Engineer: The target is the bacterial nitrite reductase small subunit, NirD.

Target sequence: MMSTWTKVANVDDVLENGGSCIKVGNEHIAIFNFDNKTVWYAIANTCPHKKQSVLSRGLIGEDGGEPKVACPLHKNAFSLKTGKHLGGNEEWTVKTYPIKVENNEIYLNV

Starting binder: PKKSKWRYNGPMEIEVTEPEKNHFDVTIRFRGRVYPVTLTAKTEQELLSKLFDEVDRVIKENQ

Co-folded model of the target and the binder:
């Protein structure tokens, strides 16, 4: 098994406090940042309900310390930490990816 | 009352409070303007659907 860090963007290339879609190989990955680019999360961009690649365009928020994203299509919300559907549907878990920032560069472990 | 904050694509800030069950005070801040609206919703999905509608309205008013 190979686990590698891939540079996917420079920090200056993404919107502050928002979401961006990054393509790594055949994977569409949504990355989000909070607190002015100091906290980062990465999840699959495909919403599991209808298998559409849209999560980077969702509303992002935090409730009681839990960061989340709401899908713009059918309004399902997912934890950015765990990928779990916040309405309790275990079938709709979204894959999460390790993410780090070094030297103003964003890396994903895909 | 519970508070939550949402953001749309960076510059839009959305504050939501629920002063009474299923009744929400929503404040959208965008481009230096404030857009207060009240909403009712029985589920989080219904609330989010209405929030997305309000986001769209505010964006269109600023085009």
């Amino acid at each position: 098994m190979m686990s590698t860090w891939t540079k996917v963007a420079n920090v200056d290339d993404v919107l502050e406090n928002g979401g961006s879609c990054i393509k790594v190989g055949n994977e569409h990955i949504a990355i989000f940042n909070f607190d002015n680019k100091t906290v980062w999360y990465a999840i699959a961009n495909t919403c599991p309900h209808k298998k559409q690649s849209v999560l980077s365009r969702g509303l992002i928020g935090e409730d009681g310390g839990e960061p989340k994203v709401a899908c713009p299509l059918h309004k399902n919300a997912f934890s950015l930490k765990t990928g779990k559907h916040l309405g309790g549907n275990e079938e709709w878990t979204v894959k999460t990816y390790p993410i780090k920032v070094e030297n103003n560069e964003i890396y994903l472990n895909v | 009352p519970k508070k939550s904050k949402w953001r749309y694509n960076g510059p839009m800030e959305i504050e939501v409070t629920e002063p009474e069950k299923n009744h929400f005070d929503v404040t959208i801040r965008f481009r230096g303007r404030v857009y207060p609206v009240t909403l009712t919703a029985k589920t989080e999905q219904e609330l989010l659907s209405k929030l997305f509608d309000e986001v769209d309205r505010v964006i269109k008013e600023n085009q």

Analyst: Every structure and outcome here is a computed prediction, and no binding has been measured.

Engineer: What does Q45D/S49D do? On the binder's helix, Q45 hydrogen-bonds to target N76 and the backbone of H74, while S49 rests against target K75.

Analyst: It comes out behind in the prediction, so the starting design remains the template, the best design so far. The variant has no reliable placement on the target. Aspartate is shorter than glutamine and lacks its hydrogen-bond donor, which may matter at 45, but either replacement could be responsible.

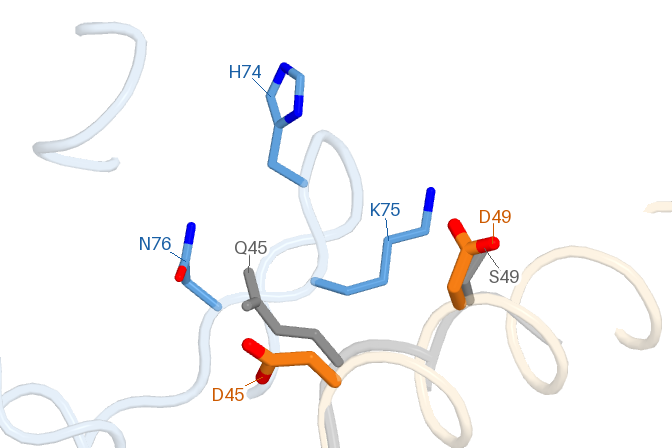
Q45D/S49D beside target H74, K75 and N76, with old side chains gray, new ones orange and target residues blue. Only one of the repeated predictions is pictured each time, with dashes for its possible hydrogen bonds; a bond that most other predictions lack is treated as absent in the text.

Engineer: And E61L, where the helix has no steady contact with the target?

Analyst: Computed binding is about the same, and the template stays. Leucine finds no lasting partner either, which probably explains the indifference.

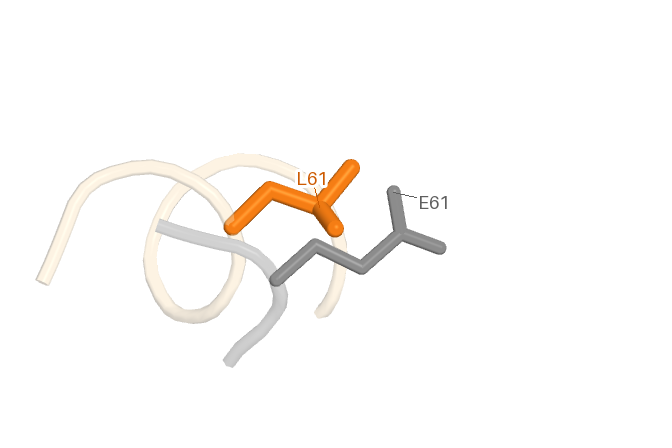
E61L, with no target residue close enough to draw.

Engineer: Binder L51, also on the helix, only grazes target L59. How does L51R fare?

Analyst: It is predicted to diminish binding, and its contacts are uncertain. A long, charged side chain may fit poorly beside that hydrophobic target residue, or disturb the binder's own packing.

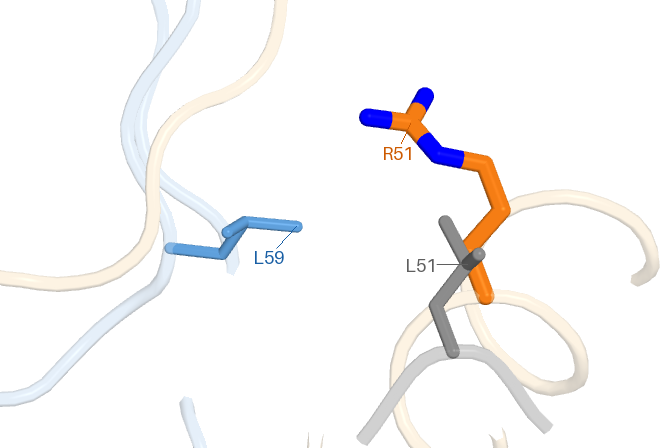
L51R near target L59.

Engineer: What about K3M/Y8F? Binder K3 is in a loop with no steady target contact, and Y8, on the first strand, lies against target L59.

Analyst: The prediction is essentially level, so neither is kept. M3 stays free of the target and F8 still meets L59, suggesting that the ring makes this contact without needing the hydroxyl.

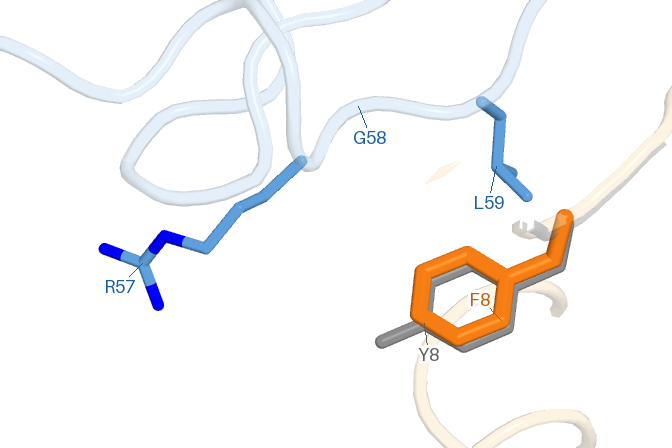
Y8F beside target R57, G58 and L59.

Engineer: Next is K2H/F52Y. Binder loop residue K2 has no regular partner, while F52 on the helix nestles among target G58, L59, A70, C71, P72 and K75.

Analyst: Computed binding goes up, and this becomes the template. Y52 occupies much the same site and adds hydrogen bonds to the backbone of target L59 and A70. Binder H2 hydrogen-bonds to target D63, which binder S4 now touches too. The tyrosine hydroxyl plausibly satisfies backbone groups that phenylalanine cannot, though both replacements may contribute.

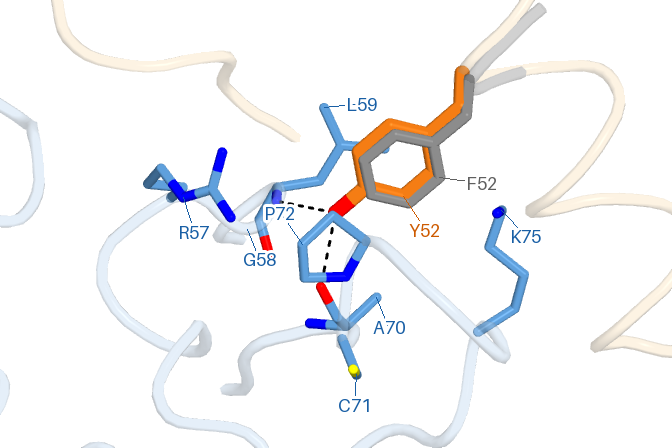
F52Y among target G58, L59, A70, C71, P72 and K75.

Engineer: L39I/Y52F removes that hydrogen-bonding hydroxyl and alters a fourth-strand binder residue with no steady target contact. What happens?

Analyst: The variant falls behind in the prediction, with no dependable bound arrangement. That fits a useful role for the hydroxyl, although L39I could also affect the fold.

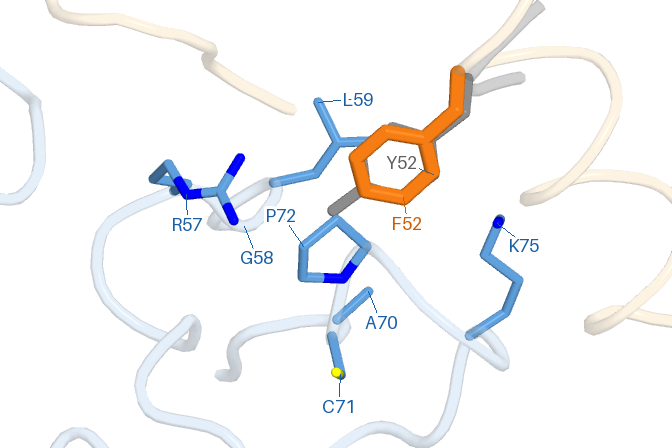
Y52F among target G58, L59, A70, C71, P72 and K75.

Engineer: How about H2K/G10K? Binder H2 contacts target D63, and loop residue G10 shares a backbone hydrogen bond with target N17.

Analyst: Computed binding goes down, and the docking becomes uncertain. Glycine may allow a loop shape that lysine resists, or losing the histidine contact may be the cost.

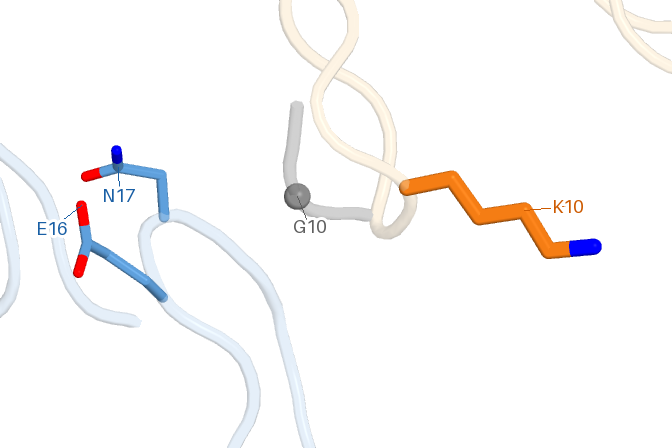
G10K, overlaid on the earlier design's pose, near target E16 and N17.

Engineer: And G10R/Y52F? The binder's glycine bonds to the backbone of target N17, its tyrosine to that of L59 and A70.

Analyst: This one comes out far behind in the prediction, without a trustworthy complex. Both positions were changed in earlier losing variants, so two costs may be adding up, but neither is isolated.

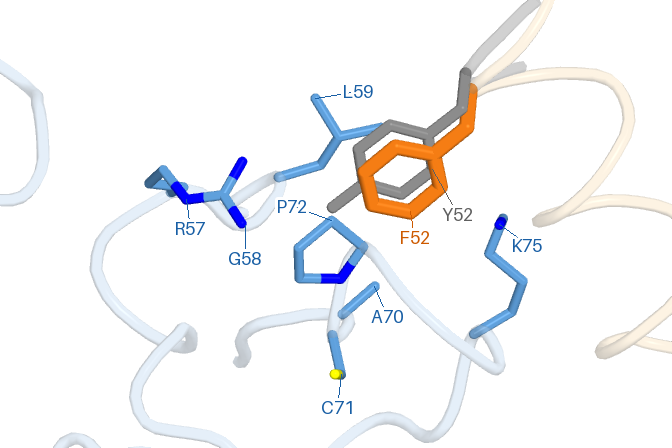
Y52F with target G58, L59, A70, C71, P72 and K75.

Engineer: What does Q45L/L48D do on the helix? Binder Q45 bonds to the backbone of target H74 and touches K75, while binder L48 sits against target A70.

Analyst: It is predicted to diminish binding greatly, and no contacts can be assigned with confidence. Leucine's side chain cannot hydrogen-bond, and aspartate puts a charge against a nonpolar alanine. Either could hurt.

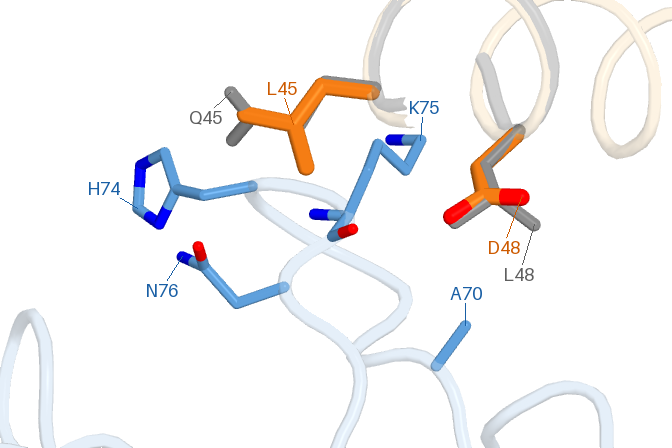
Q45L/L48D, overlaid on the earlier design's pose, with target A70, H74, K75 and N76.

Engineer: Then K3H/W6T? Binder K3 brushes target D63, and W6 on the first strand spreads over target L59, I60, G61, K68 and A70.

Analyst: Computed binding drops sharply, leaving the binder's position unresolved. Threonine cannot cover the surface that tryptophan's broad ring does, making W6T the likelier cause, though K3H comes with it.

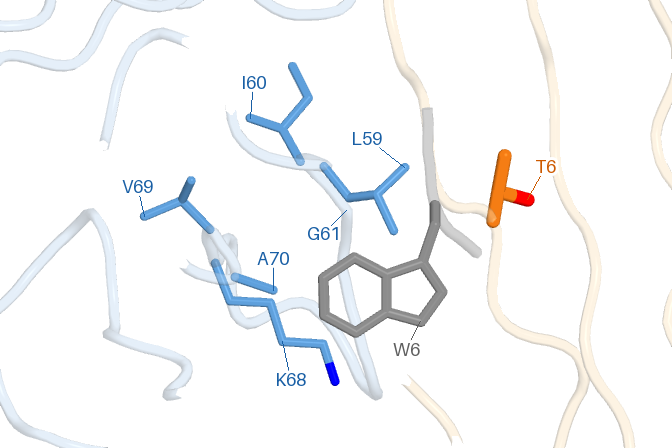
W6T, overlaid on the earlier design's pose, with target L59, I60, G61, K68, V69 and A70.

Engineer: What about L48K alone, replacing the leucine against target A70?

Analyst: It lands far behind in the prediction, with no settled pose. The likely problem is burying a charge at a nonpolar contact, perhaps compounded by repulsion from target K75.

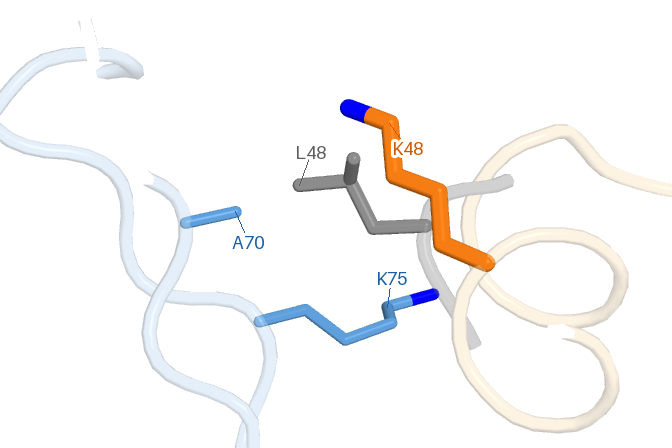
L48K beside target A70 and K75.

Engineer: And L48I, at that same contact with target A70?

Analyst: It is predicted to boost binding and joins the template. I48 keeps the A70 contact and also reaches target K75. Isoleucine branches closer to the backbone, which may fit better between the alanine and the lysine's hydrocarbon stem.

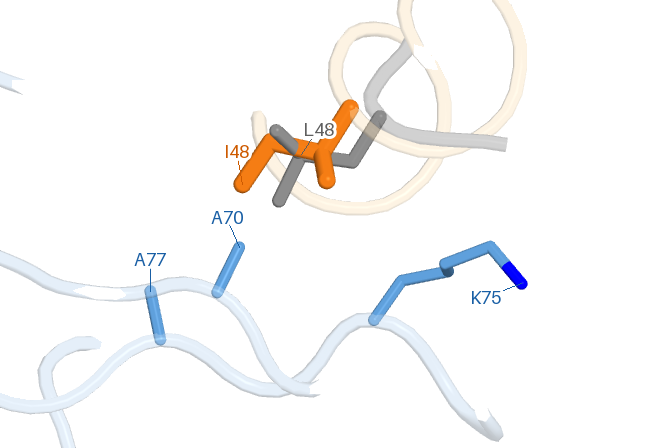
L48I beside target A70, K75 and A77.

Engineer: Binder N9, in the loop after the first strand, just skims target L15. What does N9G do?

Analyst: It comes out ahead in the prediction and is carried forward. G9 skims L15 just as lightly, so the contacts don't explain the gain. Glycine might ease backbone strain in the loop.

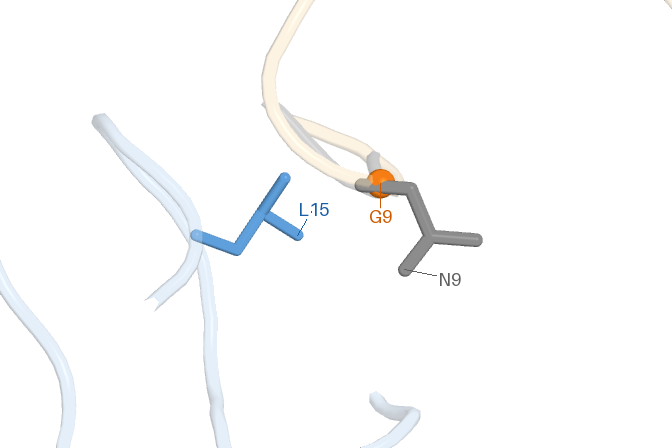
N9G near target L15.

Engineer: How does E61L fare on this template, where binder E61 still has no steady partner on the target?

Analyst: Computed binding hardly moves, so E61 stays. Leucine again makes no consistent contact, and the position appears to lie outside the interface.

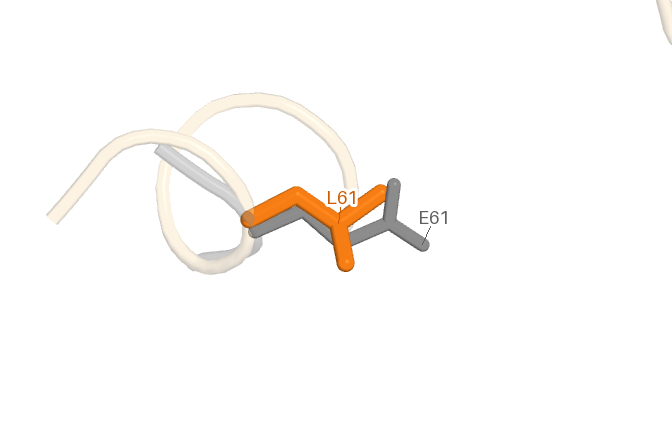
E61L, with no target residue within drawing range.

Engineer: What about Y8I/I48W? Binder Y8 leans on target L59, and I48 on target A70 and K75.

Analyst: The pair is predicted to diminish binding severely, and no clear binding mode emerges. Tryptophan may be too bulky at 48, though losing the ring at 8 could contribute.

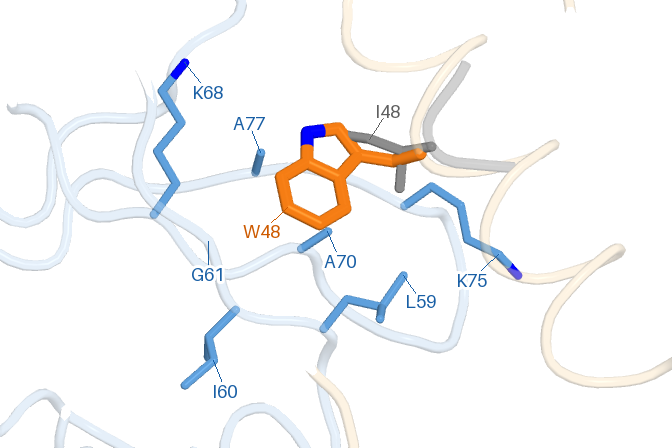
I48W among target L59, I60, G61, K68, A70, K75 and A77.

Engineer: And I48E alone, replacing the isoleucine between target A70 and K75?

Analyst: Computed binding goes down steeply, and the placement is unreliable. Nearby target lysines evidently don't rescue a negative charge. With both charges faring badly, this site seems to need nonpolar packing.

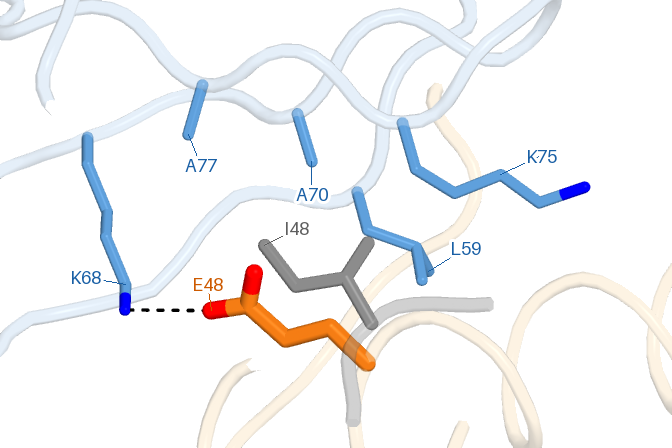
I48E among target L59, K68, A70, K75 and A77.

Engineer: K3P/P11S changes two binder loop residues. K3 has a marginal contact with target D63, and P11 has no steady one. What follows?

Analyst: The variant comes out ahead in the prediction and becomes the template. Neither P3 nor S11 consistently meets the target, so contacts offer no explanation. Adding one proline and removing another may favor a more suitable backbone shape.

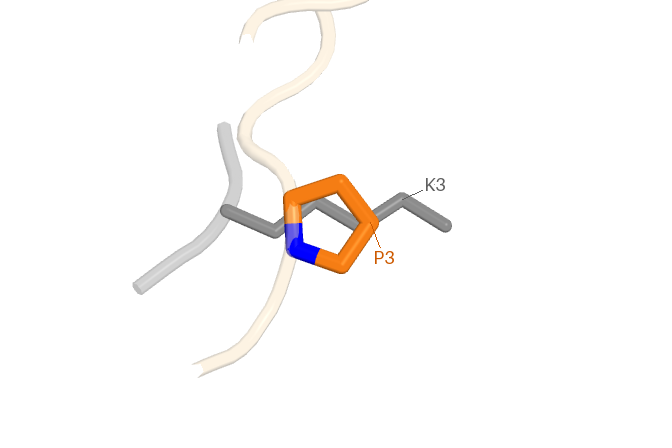
K3P, with no target residue near enough to show.

Engineer: What does R7E do? Binder R7, on the first strand, lies against target N17 and pairs its backbone with target I60.

Analyst: Computed binding goes down, so R7 stays. E7 keeps the backbone hydrogen bond and rests against I60, but the N17 contact is gone. That loss may be the cause, along with bringing negative charge toward a site that includes target E16 and E62.

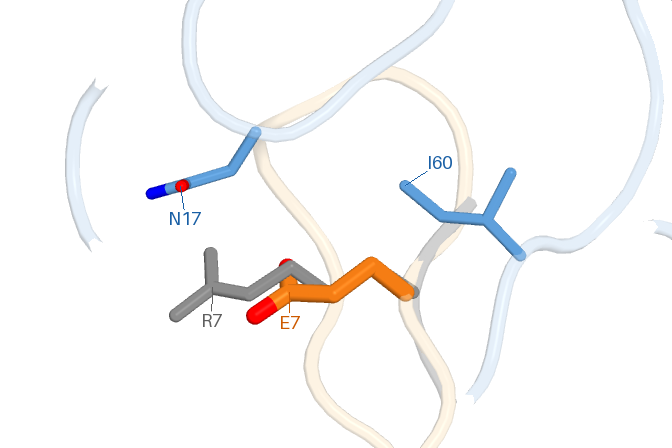
R7E beside target N17 and I60.

Engineer: And I14V/Y52H? Binder I14, on the second strand, scarcely reaches target L59. Binder Y52 bonds to the backbone of target L59 and A70 and presses against L59, C71, P72 and K75.

Analyst: It falls far behind in the prediction, with no credible docked structure. Histidine is probably too short to reproduce tyrosine's packing and hydrogen bonds, though I14V might also loosen the binder's core.

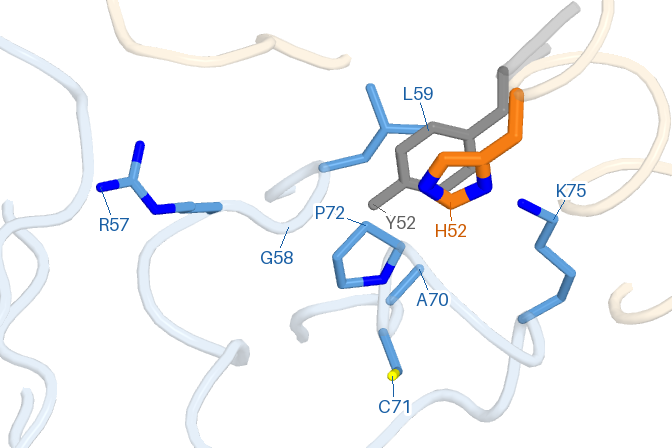
Y52H among target G58, L59, A70, C71, P72 and K75.

Engineer: Which design is best overall?

Analyst: The template carrying K2H/K3P/N9G/P11S/L48I/F52Y, which comes out far ahead of the start in the prediction and has a confidently modelled interface.

Its sequence: PHPSKWRYGGSMEIEVTEPEKNHFDVTIRFRGRVYPVTLTAKTEQELISKLYDEVDRVIKENQ

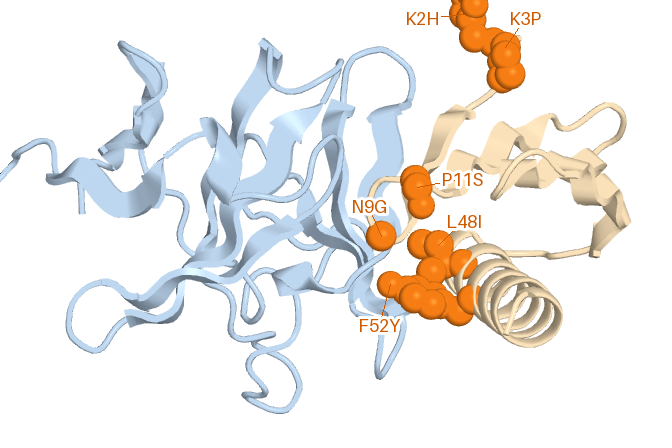
The final complex, with the target pale blue, the binder pale orange and side chains that differ from the start as orange spheres.

Engineer: So what does this target want from a binder?

Analyst: The predictions favor a strand and a helix working together. On the strand, binder K5 and R7 pair with the backbone of target E62 and I60. A large aromatic at binder position 6 covers target L59, I60, G61 and K68, and a ring at 8, apparently either tyrosine or phenylalanine, meets L59. At 7, arginine touches target N17 and is preferred to glutamate.

On the helix, they favor tyrosine at 52, packing against the target while hydrogen-bonding to its backbone at L59 and A70. Binder position 48 suits a medium-sized hydrophobic residue, with isoleucine ahead of leucine. Binder Q45 bonds to the backbone of target H74, and binder E44 forms a salt bridge with target K68. The binder's loops also count, with glycine at 9 and the P3/S11 pair favored despite making no new contacts themselves.

The clearest things to avoid, by these predictions, are a charge at binder position 48, arginine at 51 and glutamate at 7. Shrinking W6, putting tryptophan at 48, and replacing G10, Q45 or Y52 also look unfavorable, though that evidence comes only from paired replacements.